# Interface changes in a minibinder against a bacterial MEKHLA domain-containing protein

The target was a MEKHLA domain-containing protein from bacteria.

Target sequence: MKQYPSPENGYLHEHADLLISSYQRLTGKKLIDSRHVDIGKALFDADFVVVSHGTESDPIFNYGNKSALKSFELSWSEFVALPSRKSAKPLDRDERQDLLARVTAFGFIDDYRGLRISSTGRTFWIENATVWNLIDNNGAFRGQAAMFKP

Starting binder sequence: DDIEELQEEVFRKYERVMRAPGVSEEYMEELERKLFELNMLAGAVRYLERQGEEMGLSPEEREEILEEMFREIREMRREIFRMFDEFEEERR

Here is the predicted structure of the unmutated complex.
Amino acid sequence: MKQYPSPENGYLHEHADLLISSYQRLTGKKLIDSRHVDIGKALFDADFVVVSHGTESDPIFNYGNKSALKSFELSWSEFVALPSRKSAKPLDRDERQDLLARVTAFGFIDDYRGLRISSTGRTFWIENATVWNLIDNNGAFRGQAAMFKP
Amino acid sequence: DDIEELQEEVFRKYERVMRAPGVSEEYMEELERKLFELNMLAGAVRYLERQGEEMGLSPEEREEILEEMFREIREMRREIFRMFDEFEEERR
Repeated sequence: MKQYPSPENGYLHEHADLLISSYQRLTGKKLIDSRHVDIGKALFDADFVVVSHGTESDPIFNYGNKSALKSFELSWSEFVALPSRKSAKPLDRDERQDLLARVTAFGFIDDYRGLRISSTGRTFWIENATVWNLIDNNGAFRGQAAMFKP
Repeated sequence: DDIEELQEEVFRKYERVMRAPGVSEEYMEELERKLFELNMLAGAVRYLERQGEEMGLSPEEREEILEEMFREIREMRREIFRMFDEFEEERR
């Protein structure tokens, strides 16, 4: 389980770098202004939501910035124990396969719209969300991330 | 534009592969590795097109680099579509 982002761990600097660099390499856009000295803190404190999960078959969140914790009404420890499928309205099988194929073929999508569910059962729409693959410096797939404005 | 059309073509063919029963893990791993490589190259083109002035490149230097990247993309396309053709031949 990932530790809570703090100054002592550089706000999970290595993972933040994975999120930010994969976003840029795939989309050609900057997720965080390059002038930030502490990219881990900048990502954690950003006014947009960023979440990610790993590569396991029923993936569990492994990162959520402060905006994500607020939107889903969860503590860090609760969030990184939550299967990502439980944060959203279920897609039918064809919808899931289409989404996975599109993200694999393009490396990202940036027009995703979906219904999310907080821990208290509150539903909220996200629009124009970006979903992208996480690719480390060796080219290995490390999971997926999403970004949206709350 | 041309990259987006290529990626749409790849998406349609990849979706057929994903839905097919009996595709080997080795084939899928290799195909997905090639798709990652294509997607990384596409991202580099997008970055250069959006951020080229910040990189200090003249319009001529940018165009030369883009032409080289498009040659690489065409090579990747041939390799990927060869794999798709193999898939279709085996599926009959």

All structures and outcomes below were predicted rather than measured, and real binding may differ.

## Helix 1 aromatics and the central interface

The first variant carried Y14I, replacing a helix 1 tyrosine that rested against target A101 and T104. The predicted effect on binding was strongly unfavorable, and the starting design remained the parent. The variant could not be placed reliably on the target. A shorter, β-branched isoleucine probably could not cover the surface that the ring had reached.

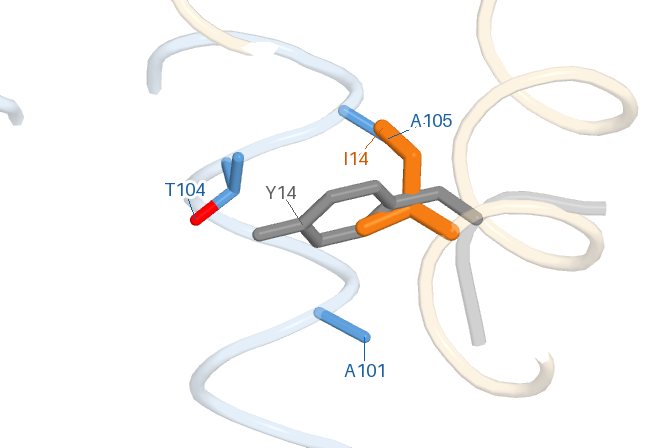
Y14I is overlaid on the parent's pose, with the old side chain gray, the new one orange and target A101, T104 and A105 blue. These views use one predicted model apiece and draw its polar contacts as dashes; some don't hold up in repeat predictions, and the text doesn't count them.

The next variant combined Q7I and G43W. Binder Q7 lay against target F106, while G43, in helix 2, grazed target R25, L26 and G28. The pair was expected to weaken binding and was dropped. No dependable bound structure emerged. Tryptophan may have been too bulky for the glycine's space, but its effect could not be separated from that of Q7I.

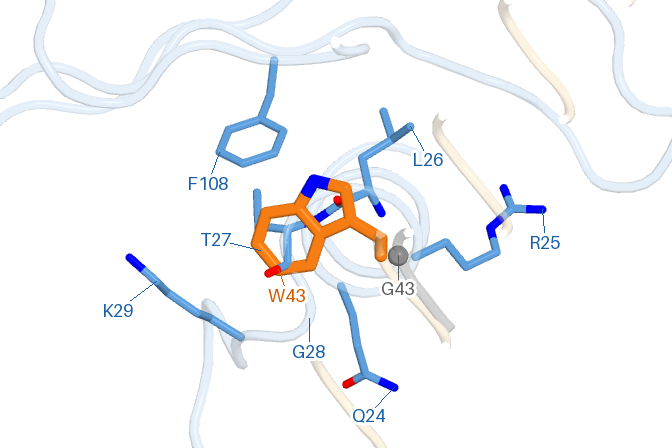
G43W is overlaid on the parent's pose beside target R25, L26, G28 and F108.

F11Y and N39T were made together. Binder F11 contacted target A101, R102, A105 and F106, while N39 hydrogen-bonded to the backbone of target T104 and touched F106 and G107. Under these changes, the interface was predicted to become much stronger, and the variant became the parent. Y11 formed a hydrogen bond to target D98 while keeping most of the ring's packing. T39 still touched target F106 and G107 but lacked the backbone bond. Binder Q7 and R19 also gained hydrogen bonds to the target backbone at A105 and D94, respectively. The tyrosine hydroxyl, a good partner for a carboxylate, plausibly contributed, although neither change was tested alone.

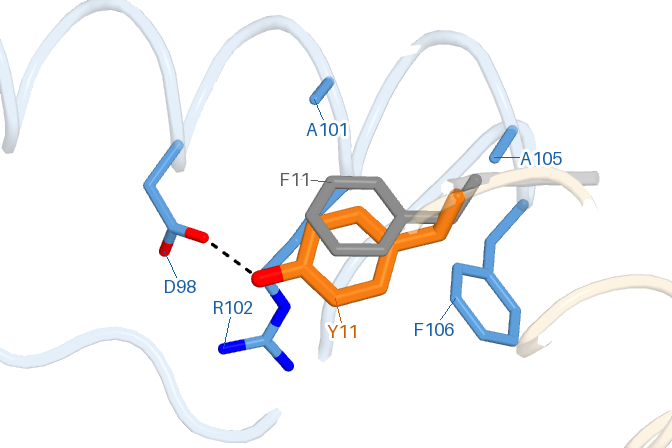
F11Y is shown with target D98, A101, R102, A105 and F106.

## Helix 2 and the target segment from R25 to K30

Another variant combined Q7N, R46Y and R50K. Binder Q7 bonded to the backbone of target A105 and touched F106; R46 leaned on target T27; and R50 bonded to that threonine's backbone and touched target G28. Versus the parent, this was predicted to be a far weaker binder, and it was discarded. Its position on the target was uncertain. Shorter side chains at 7 and 50 may have missed their backbone partners, and the loss of R46 may also have mattered.

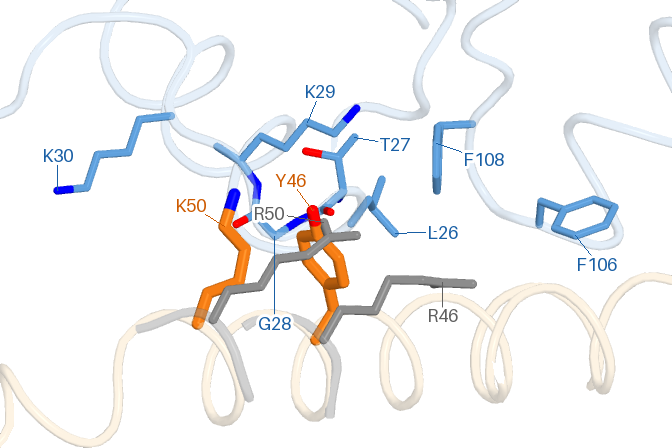
R46Y and R50K are overlaid on the parent's pose near target T27, G28, K29 and F108.

E32L, M40L and M69V followed. Binder E32 skimmed target T104, M40 lay against target I135, and M69, in helix 3, had no consistent target contact. The computed effect was favorable for binding, and all three were carried forward. L40 reached target R25 and L26 as well as I135, whereas the other two positions gained no contacts. Binder Y11 and R19 lost some contact with target D98 and D94, respectively. Broader nonpolar packing by L40 was a possible source of the gain, though it was not isolated.

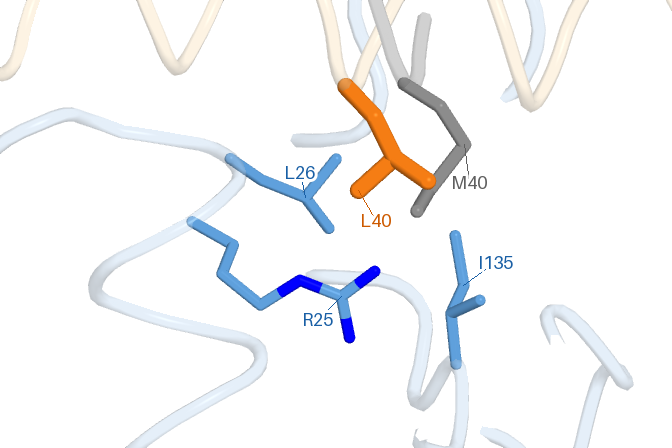
M40L is shown with target R25, L26 and I135.

R46H alone replaced an arginine that lay across target T27 and F108. The expectation was that it greatly weakened binding, so R46 was kept. No reliable complex was obtained. Histidine presumably lacked the reach or steady positive charge that suited arginine to this site.

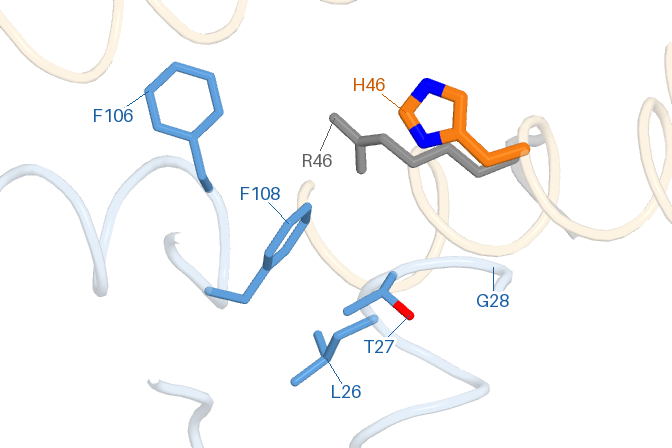
R46H is overlaid on the parent's pose near target T27 and F108.

## The target helix around D98 and the flanking contacts

E15K reversed the charge of a binder glutamate that touched target A101 and sat near the likewise negative target D98. With this change, the modelled interface became stronger, and K15 entered the parent. The lysine formed a salt bridge with target D98 and still touched A101. Elsewhere, binder Q51 gained a hydrogen bond to the backbone of target G28, while R19 lost its salt bridge to target D94. Turning repulsion into attraction was the likely benefit.

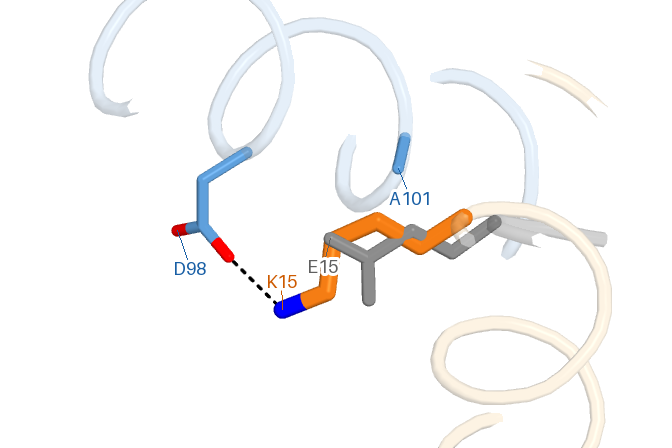
E15K is shown with target D98 and A101.

Y11W was paired with R46Q. Binder Y11 hydrogen-bonded to target D98 and nestled against A101 and R102, while R46 contacted target T27 and F108. Relative to the parent, the variant was predicted to bind much more weakly and was set aside. It had no well-defined placement. Tryptophan may have fitted the tyrosine site poorly, but removing R46 could have sufficed, as R46H suggested.

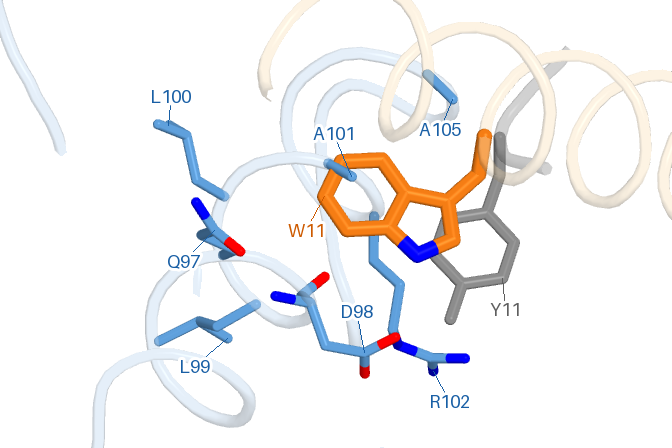
Y11W is overlaid on the parent's pose among target D98, A101, R102 and A105.

K15E, T39V and Q51M were tested together. Binder K15 paired with target D98, T39 touched target F106 and G107, and Q51 bonded to the backbone of target G28 and touched K30. The predicted effect was unfavorable, and the parent was retained. V39 preserved the threonine's packing, and M51 kept target K30 but lost the hydrogen bond. E15 again put negative charge beside target D98, a probable cost that the restored bridge from binder R19 to target D94 apparently did not offset.

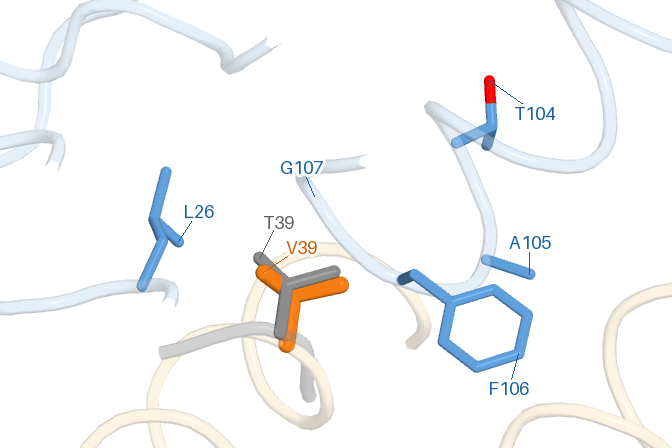
T39V is shown with target L26, T104, F106 and G107.

The next changes were M18K, R46K and Q51I. Binder M18 covered target Q97, L100 and A101, R46 met target T27 and F108, and Q51 engaged target G28 and K30. Together they were expected to weaken binding severely, and none was kept. No trustworthy bound arrangement was found. Placing a charge on the largely nonpolar patch under M18 may have been costly, as may losing the arginine or the glutamine's hydrogen bond.

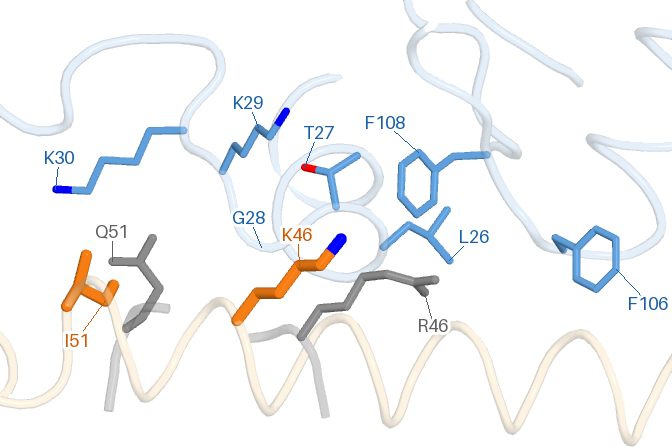
R46K and Q51I are shown with target T27, G28, K30 and F108.

E4F accompanied Y11F. Binder E4 only brushed target F106, whereas Y11 bonded to target D98 and contacted A101 and R102. Under this pair, the interface was predicted to become much weaker, and the parent stood. F4 found no lasting contact. F11 packed against target A101, R102 and F106 but could not bond to D98. Loss of the hydroxyl was the likelier cause, consistent with the earlier F11Y variant, despite a new salt bridge from binder E8 to target R102.

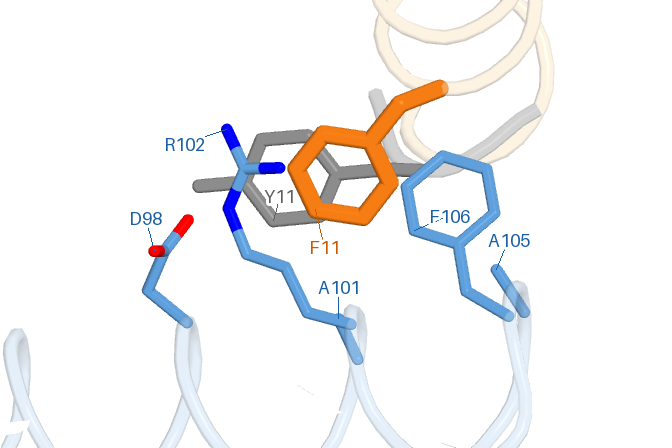
Y11F is shown with target D98, A101, R102 and F106.

## Nonpolar patches and charge pairs along both helices

F36Y, L40F and E54D all lay in helix 2. Binder F36 touched target I135 and F141, L40 touched target I135, and E54 formed a salt bridge with target K30. Versus the parent, the variant was predicted to be about as good a binder, and it was not adopted. Y36 kept the same partners and F40 added target R25 and L26, but D54 lost its bridge and binder Q51 its backbone bond. Either the changes were each tolerated, or gains and losses cancelled.

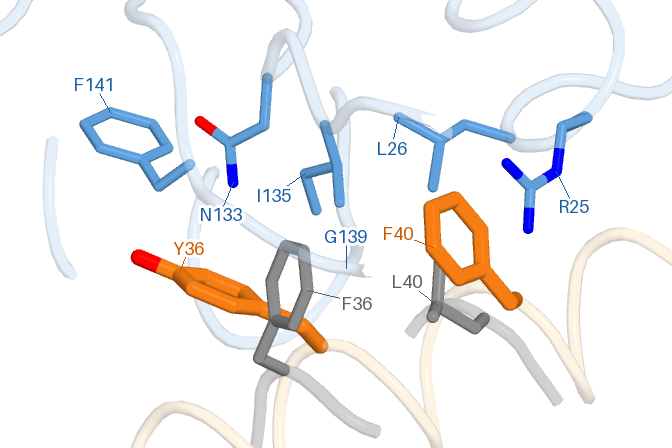
F36Y and L40F are shown with target R25, L26, I135 and F141.

Q7F, E8Q and Y11K altered helix 1. Binder Q7 engaged target A105 and F106, E8 grazed target F106, and Y11 met target D98, A101 and R102. The computed effect on binding was highly unfavorable, and the changes were dropped. The binder's placement was unresolved. Although lysine could in principle pair with target D98, it probably could not replace the ring's packing, and phenylalanine could not supply the glutamine's hydrogen bond.

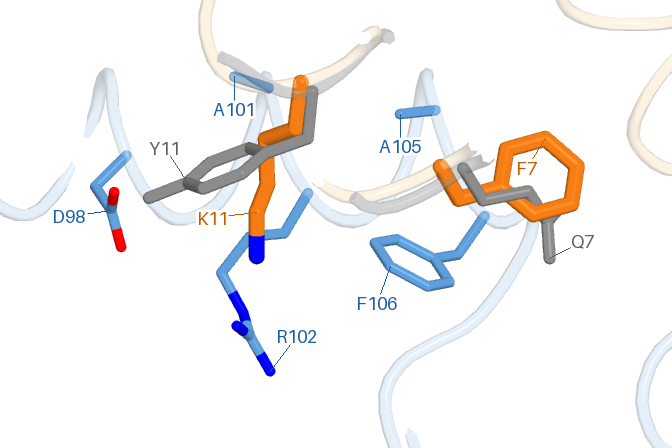
Y11K and Q7F are overlaid on the parent's pose near target D98, A105 and F106.

Y11K was also combined with Q7N and L40Q. In the parent, Y11 bonded to target D98, Q7 bonded to the backbone of target A105, and L40 rested on target I135. This set was expected to weaken binding sharply and was not retained. Again no reliable complex emerged. Loss of the tyrosine was a shared suspect, though shortening Q7 or making position 40 polar may have contributed.

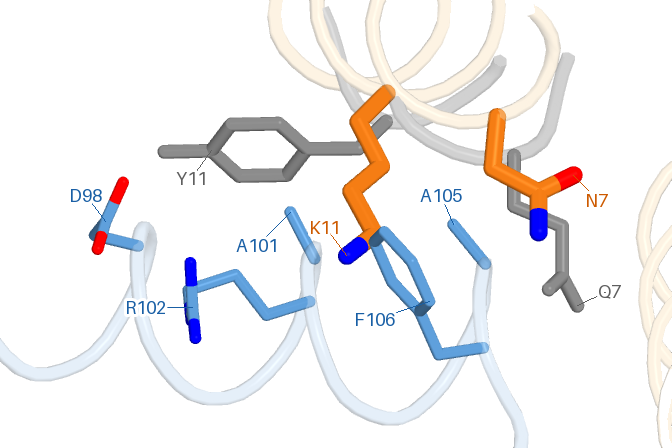
Y11K and Q7N are overlaid on the parent's pose near target D98, A105 and F106.

K15E and E54D changed binder residues that formed salt bridges with target D98 and K30, respectively. With both in place, the modelled interface became far weaker, and the parent was kept. D54 maintained its bridge, while E15 faced target D98 with a like charge. Repulsion was the likely cause, although the contacts did not establish why the penalty exceeded that of the earlier K15E variant.

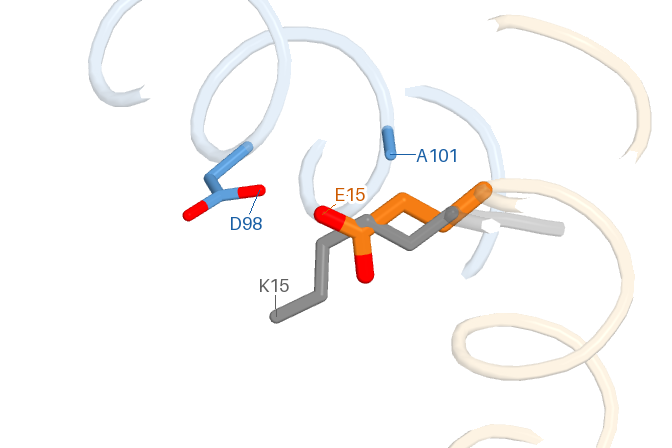
K15E is shown with target D98 and A101.

E54D alone shortened the binder side chain paired with target K30. Compared with the parent, the variant was predicted to bind about equally well, and E54 stayed. Aspartate preserved the salt bridge, suggesting that either acid served here and that K15E drove the preceding loss.

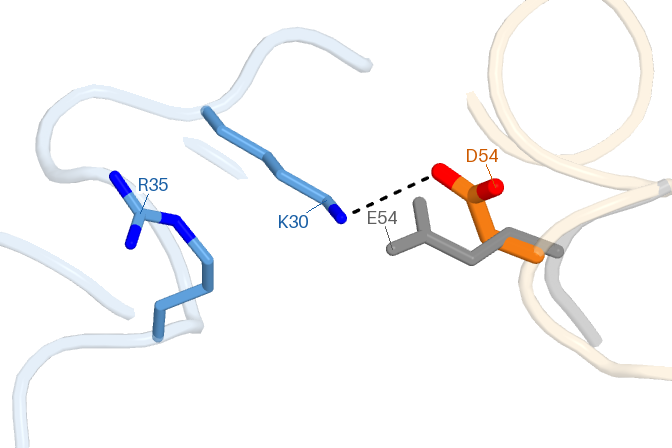
E54D is shown with target K30 and R35.

F36M replaced a binder ring that lay against target I135 and F141. The predicted effect was favorable for binding, and the change was kept. M36 touched only target I135, while binder L40 regained target R25 and Q51 lost its bond to target G28. A flexible methionine may have let helix 2 settle better, but the contacts did not clearly explain the gain.

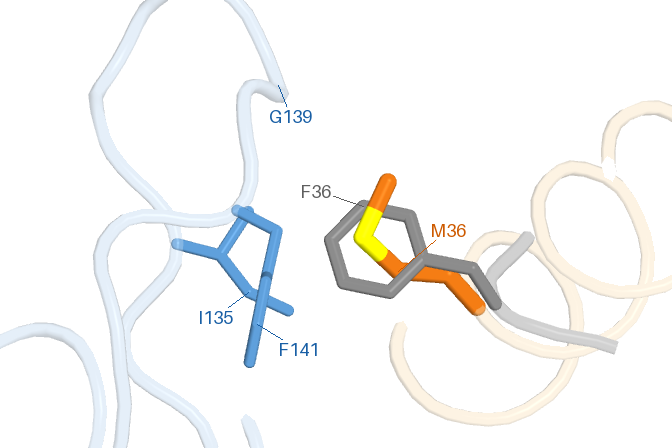
F36M is shown with target I135, G139 and F141.

## The whole interface

The best design carried F11Y, E15K, E32L, F36M, N39T, M40L and M69V. Its interface was modelled with confidence, and it was predicted to bind far better than the starting design.

Final binder sequence: DDIEELQEEVYRKYKRVMRAPGVSEEYMEELLRKLMELTLLAGAVRYLERQGEEMGLSPEEREEILEEVFREIREMRREIFRMFDEFEEERR

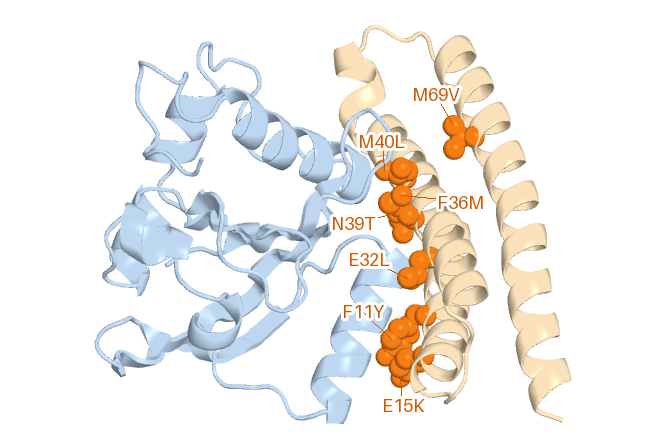
The final complex is shown with the target pale blue, the binder pale orange and side chains that differ from the start as orange spheres.

On binder helix 1, the predictions favored partners for target D98: a positive charge at 15 and, on evidence from combined changes, tyrosine at 11 for both packing and hydrogen bonding. They also favored tyrosine at 14 against target A101 and T104. Binder Q7, bonded to the target backbone, and the nonpolar M18 appeared worth keeping, although neither was changed alone.

On helix 2, they favored arginine at 46 against target T27 and F108, and methionine over phenylalanine at 36 beside target I135. Threonine at 39 and leucine at 40 belonged to favorable combinations, R50 supplied a bond to the target backbone, and either acid at 54 could pair with target K30.

The predictions argued most directly against negative charge at binder position 15, isoleucine at 14 and histidine at 46. Every variant that replaced Y11 or R46 was predicted to bind far worse, and a bulky residue at 43 was a less certain liability.